The target is YcfH, a putative deoxyribonuclease from bacteria. The site in question is made mostly of loops, with a mix of charged, polar and aromatic side chains.

Target sequence: MRLFDTHVHLDGLGGAQEIEAGLARARDAGVDRILAVGGRPEADETALEWAQRYPGSIFASAGCDRDQAGRSPDEAGLRTRLRRTECVALGEIGLDYHYHGPEEREAQRELFERMLAIAAEVHQPVVIHSREADDDTLTALRAFAARPGAPSPPGVLHCFTGGEAFAEALVDIGFFISFSGIITFRNAEALRAAAKTIPAERLLIETDTPYLAPVPHRGKRNEPAHVIRVAETLAEQRGSRVEDIAEQTRCNAERLFGLQGG

Starting minibinder, 90 residues long: MSYRKSLSRDGDRLRVVLEYEPAEPGEVWLTGQEFLVYDYDDPPDVEELVEILRGLVPDGRVELVLDKDGNLLAMRDASGENVMSRLKRR

All structures and binding outcomes here are computed, and none has been measured. Each mutant changes the binder and is compared with the parent sequence, meaning the best design up to that point.

## Position 34

Q: Glu34, in the binder's first helix, lies against target Phe185 and Leu212 and holds target Arg218 through a salt bridge and a backbone hydrogen bond. How does isoleucine in place of Glu34 affect complex formation?

A: Complex formation is predicted to be strongly disfavoured, and no reliable bound arrangement emerges. Isoleucine is hydrophobic, so it probably cannot make up for the lost charge pair.

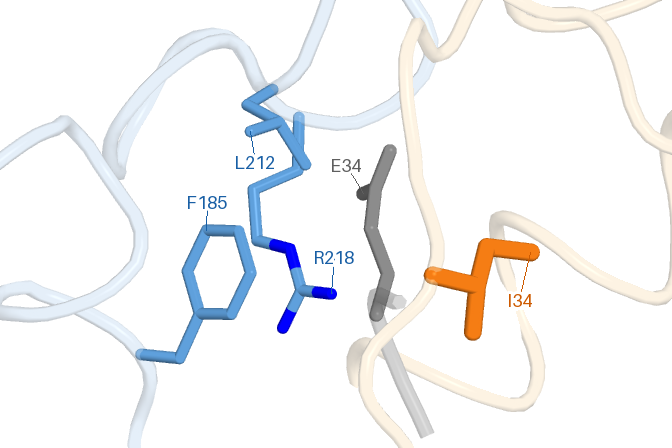
Isoleucine (orange) in place of Glu34 (gray), overlaid on the parent's pose, with target Phe185, Leu212 and Arg218 (blue). Throughout, dashed lines are the polar contacts of just the one model drawn; the text counts only contacts that most of the models share.

## Position 49

Q: Leu49, in the second helix, rests on target Arg218. Is the interaction likely to be reinforced by valine in its place?

A: No, it is predicted to stay about as it is. The shorter valine only grazes Arg218, suggesting that leucine's extra reach adds little.

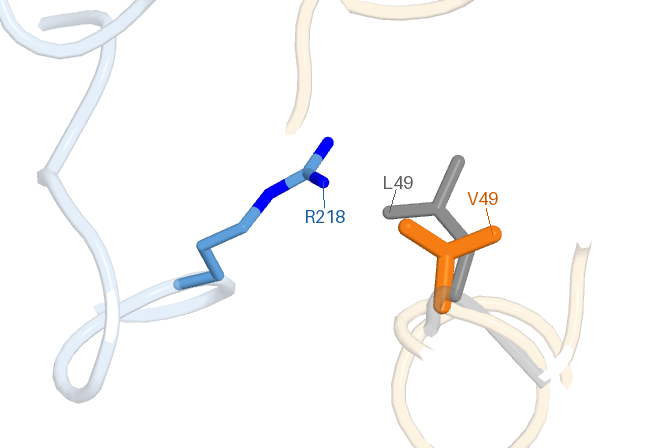
Valine in place of Leu49, with target Arg218.

## Positions 27, 36 and 47

Q: This mutant has tyrosine in place of Glu27, glutamine in place of Leu36 and tryptophan in place of Glu47. Loop residue Glu27 pairs with target Arg221, helical Glu47 pairs with target Arg186, and Leu36 makes a backbone hydrogen bond to target Asn187. Helps, hurts or neutral?

A: It hurts badly in the prediction, leaving no trustworthy pose. Removing two salt bridges is a plausible cause, though no single replacement can be blamed.

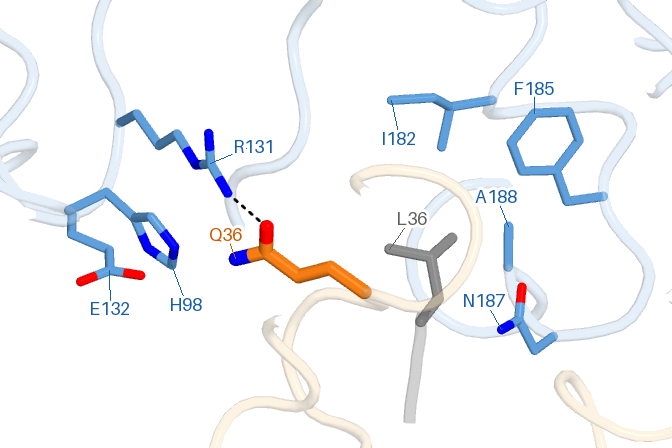
Glutamine in place of Leu36, with target residues including Phe185, Asn187 and Ala188.

## Position 29

Q: Trp29, on the third strand, nestles against target Pro210, Tyr211, Lys220 and Arg221, and its backbone hydrogen-bonds to that of target Gly219. What happens to complex formation with arginine in its place?

A: It is predicted to be heavily disfavoured, with no convincing placement of the binder. Arginine likely fits poorly because it gives up a broad ring and brings positive charge to basic neighbours.

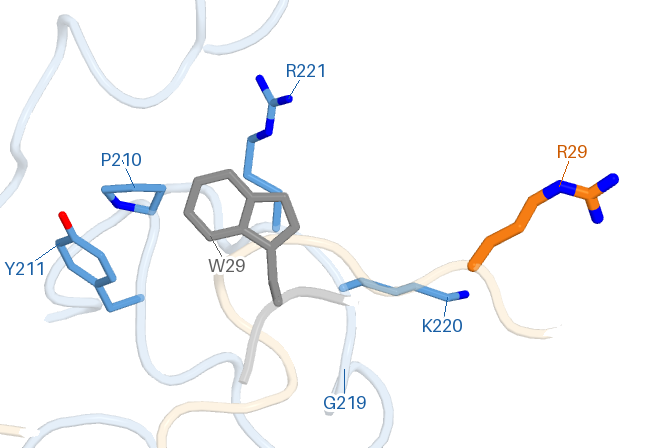
Arginine in place of Trp29, overlaid on the parent's pose, with target Pro210, Tyr211, Gly219, Lys220 and Arg221.

## Position 71

Q: Loop residue Asn71 touches target His98 and hydrogen-bonds to target Glu132. Does threonine in its place reinforce the interaction?

A: No, little change is expected. Threonine keeps the His98 contact without the hydrogen bond, which therefore seems dispensable.

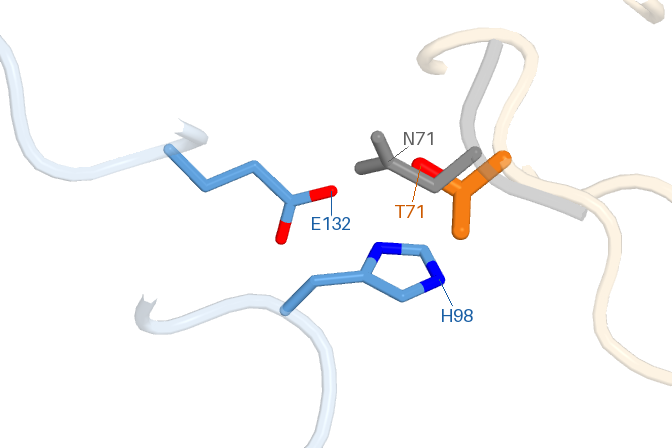
Threonine in place of Asn71, with target His98 and Glu132.

## Position 35

Q: Phe35, in the first helix, only brushes target Asn187. How does valine in its place rate?

A: It is predicted to hurt greatly, and no dependable pose is found. Target contacts do not explain this, though the ring may support the binder's own fold.

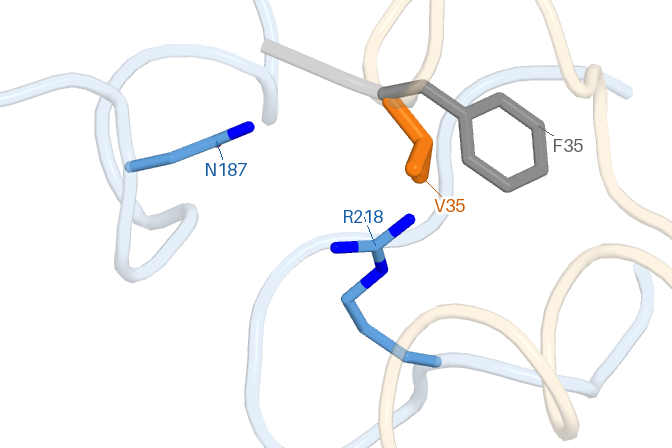
Valine in place of Phe35, with target Asn187 and Arg218.

## Position 27

Q: Glu27 forms a salt bridge with target Arg221. What does leucine in place of Glu27 do to complex formation?

A: Complex formation is predicted to be disfavoured. Leucine makes just a glancing contact with target Gly219, and the missing charge pair probably accounts for the decline.

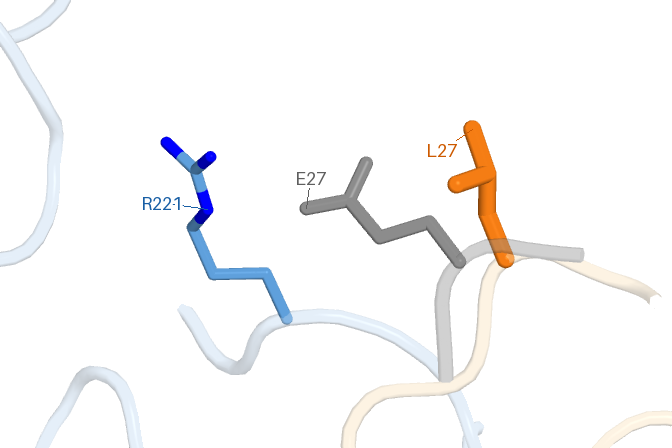
Leucine in place of Glu27, with target Arg221.

## Position 45

Q: Asp45, early in the second helix, scarcely reaches target Arg186. Is proline in its place likely to strengthen the interaction?

A: No, modelled binding stays about level. Proline settles against Arg186, and may be tolerated because a helix's first turn accommodates its rigid ring.

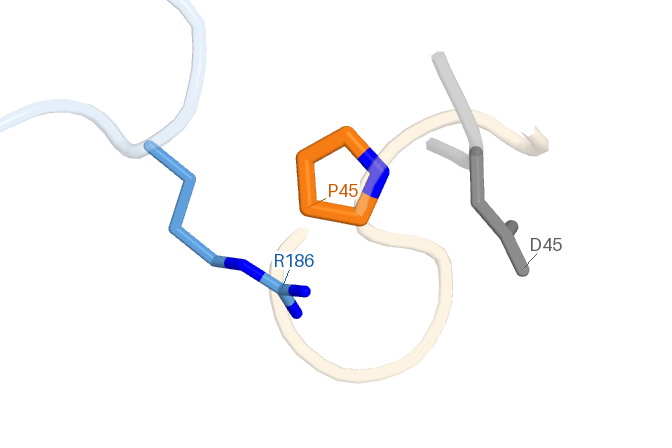
Proline in place of Asp45, with the parent overlaid on the new pose beside target Arg186.

## Position 37

Q: Val37, in the first helix, makes marginal contact with target Asn187. Does tyrosine in its place help, hurt or make no difference?

A: It is predicted to help. Tyr37 lies against target Asn187, Ala188 and Leu191 and hydrogen-bonds to the backbone of target Thr161. The longer side chain appears to reach surface that valine cannot. This mutant becomes the parent sequence.

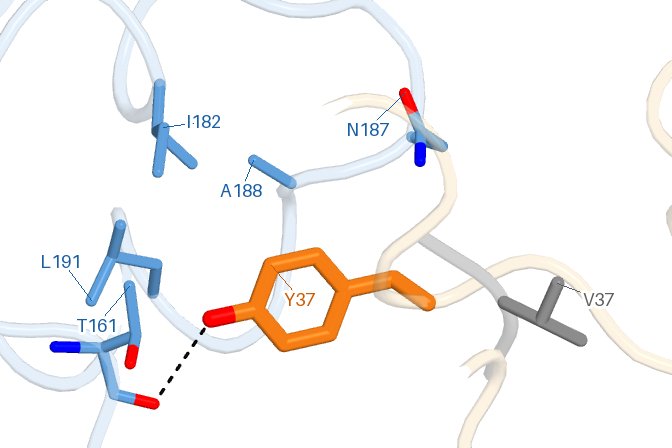
Tyrosine in place of Val37, with target Thr161, Ile182, Asn187, Ala188 and Leu191.

## Positions 29, 46 and 48

Q: Trp29 covers the patch around target Tyr211, while in the second helix Val46 has no lasting target contact and Glu48 leans on target Arg218. How does complex formation respond to tyrosine in place of Trp29, aspartate in place of Val46 and glutamine in place of Glu48?

A: It is predicted to be disfavoured. Tyr29 keeps tryptophan's partners, and Asp46 touches target Arg186 and pairs with Arg218. However, Gln48 only skims target Val215 and Arg218, and binder Glu27 loses its salt bridge. The smaller ring or the lost acid could be responsible, but their effects cannot be separated.

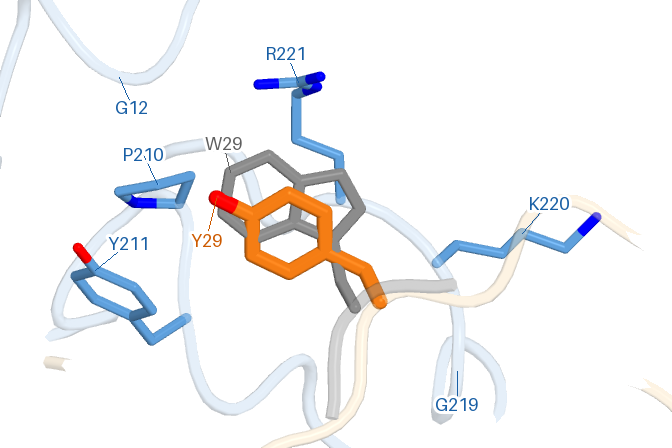
Tyrosine in place of Trp29, with target residues including Pro210, Tyr211, Lys220 and Arg221.

## Positions 37, 44 and 90

Q: Tyr37 bonds to target Thr161, and Pro44, in the second helix, has no steady target partner. The binder's terminal Arg90 pairs with target Asp208, touches target Tyr211 and Leu212, and makes a backbone hydrogen bond to target Arg66. Is the interaction reinforced by histidine in place of Tyr37, glutamate in place of Pro44 and valine in place of Arg90?

A: Yes, it is predicted to be reinforced. His37 sits against target Ile182 and Phe185, Glu44 forms a salt bridge with target Arg186, and Val90 meets target Tyr99 while making a backbone hydrogen bond to target Arg131. Elsewhere, binder Tyr38 gains a hydrogen bond to target Arg218, and binder Glu27 loses its salt bridge. The new charge pair may contribute, though this mutant does not isolate it. All three replacements carry forward into the parent sequence.

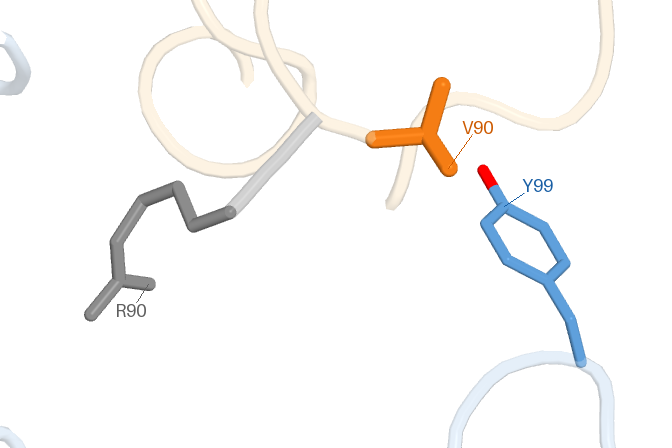
Valine in place of Arg90, with the previous parent overlaid on the new pose beside target Tyr99.

## Position 90

Q: Val90 now contacts target Tyr99 and Arg131. How does restoring arginine in its place rate?

A: Neutral, by prediction. Arg90 regains target Asp208 and Tyr211 but sits near the like charge of target Arg66. The preceding gain therefore probably owes more to His37, Glu44 or both. The parent sequence keeps valine.

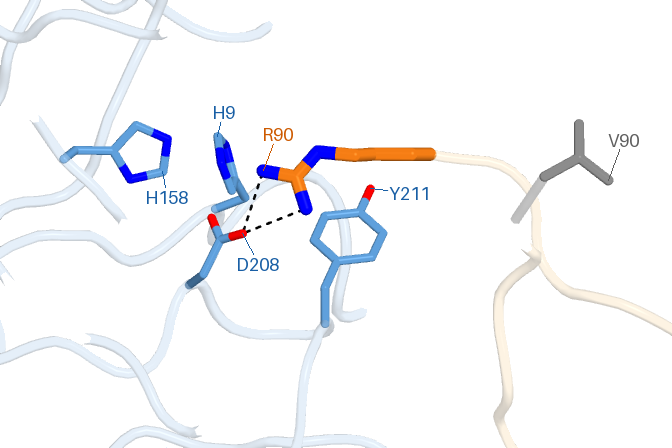
Arginine in place of Val90, with the parent overlaid on the new pose and target residues including Asp208 and Tyr211.

## Positions 27, 44 and 52

Q: Glu27 now only grazes target Gly219, Glu44 pairs with target Arg186, and helical Ile52 rests on target Arg218 and Gly219. How does complex formation fare with histidine in place of Glu27, arginine in place of Glu44 and lysine in place of Ile52?

A: It is predicted to be strongly disfavoured. His27 and Lys52 keep the old contacts, but Arg44 puts positive charge beside Arg186, and binder Glu34 and Glu48 lose their salt bridges to Arg218. Together, the replacements likely spoil the charge match with this basic surface.

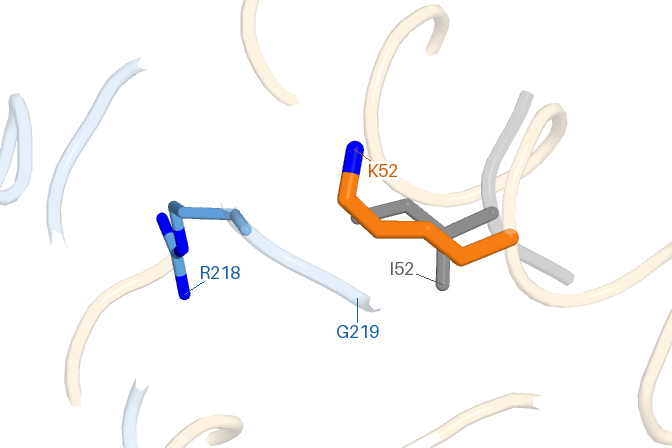
Lysine in place of Ile52, with target Arg218 and Gly219.

## Positions 34, 42 and 52

Q: Glu34 pairs with target Arg218, loop residue Asp42 pairs with target Arg186, and Ile52 touches target Arg218 and Gly219. Is the interaction strengthened by lysine in place of Glu34, alanine in place of Asp42 and glutamate in place of Ile52?

A: No, it is expected to be severely undermined. Lys34 faces the like charge of Arg218, and Ala42 hardly reaches Arg186. Glu52 gains a hydrogen bond to the Gly219 backbone, apparently too little to offset the lost salt bridges.

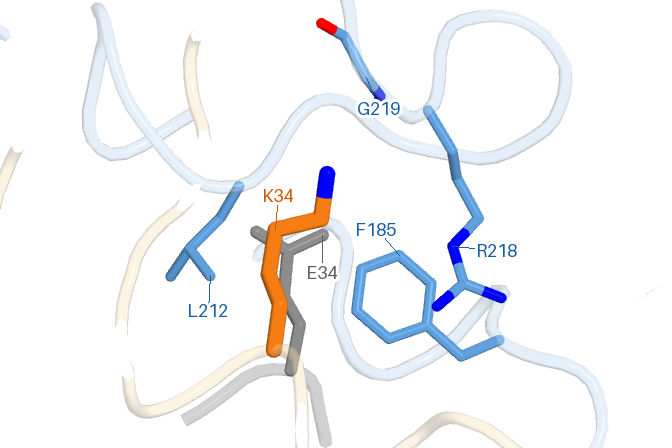
Lysine in place of Glu34, with target Phe185, Leu212, Arg218 and Gly219.

## Positions 27, 34 and 48

Q: Glu27 brushes target Gly219, while Glu34 and Glu48 both pair with target Arg218. Consider tyrosine in place of Glu27, leucine in place of Glu34 and glutamine in place of Glu48: helps, hurts or neutral?

A: It hurts computed binding sharply, and no credible complex emerges. Removing both acids from Arg218 is a likely reason, although each replacement's share is unknown.

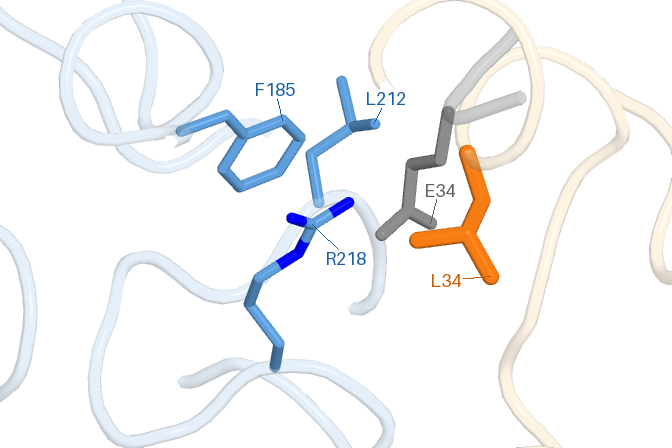
Leucine in place of Glu34, with target Phe185, Leu212 and Arg218.

## Position 28

Q: Loop residue Val28 lightly touches target Gly219. How does histidine in its place affect complex formation?

A: Complex formation is predicted to be disfavoured. His28 touches Gly219 just as lightly, so the contacts offer no clear explanation.

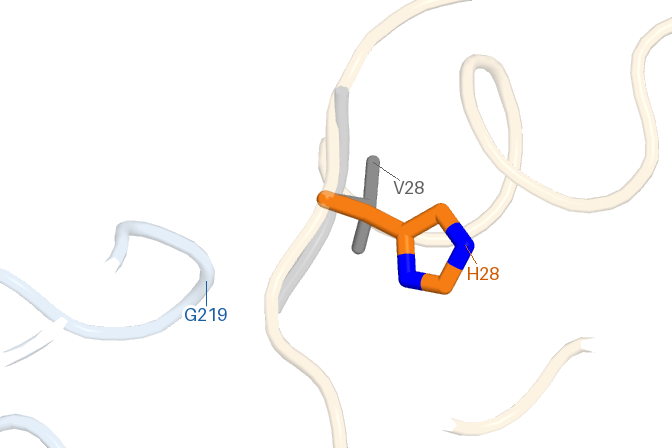
Histidine in place of Val28, with target Gly219.

## What the predictions favour

The best design overall has histidine in place of Val37, glutamate in place of Pro44 and valine in place of Arg90. It is predicted to bind far better than the start, with a confidently modelled interface.

Final sequence: MSYRKSLSRDGDRLRVVLEYEPAEPGEVWLTGQEFLHYDYDDPEDVEELVEILRGLVPDGRVELVLDKDGNLLAMRDASGENVMSRLKRV

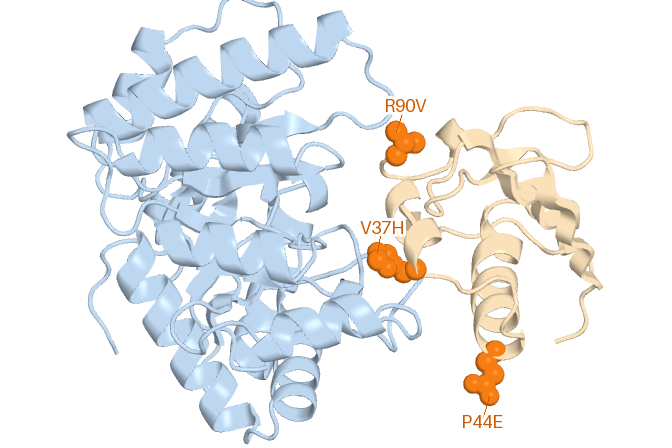
The final complex, with the target pale blue, the binder pale orange and side chains that differ from the start as orange spheres.

The predictions favour an acidic binder face opposite the target's arginines. Binder Glu34 and Glu48 pair with target Arg218, while binder Asp42, Glu44 and Asp45 gather around target Arg186. The evidence is strongest for Glu34, since every mutant lacking it ranks far worse.

They also favour rings: tryptophan at binder position 29 against target Pro210 and Tyr211, tyrosine or histidine at 37, and phenylalanine at 35 despite its slight target contact. Binder positions 45, 49, 71 and 90 tolerate the alternatives tried.

The changes to avoid, by these predictions, are stripping acids from the arginine-facing surface, adding positive charge there or at position 29, shrinking Phe35 to valine, and putting histidine at position 28.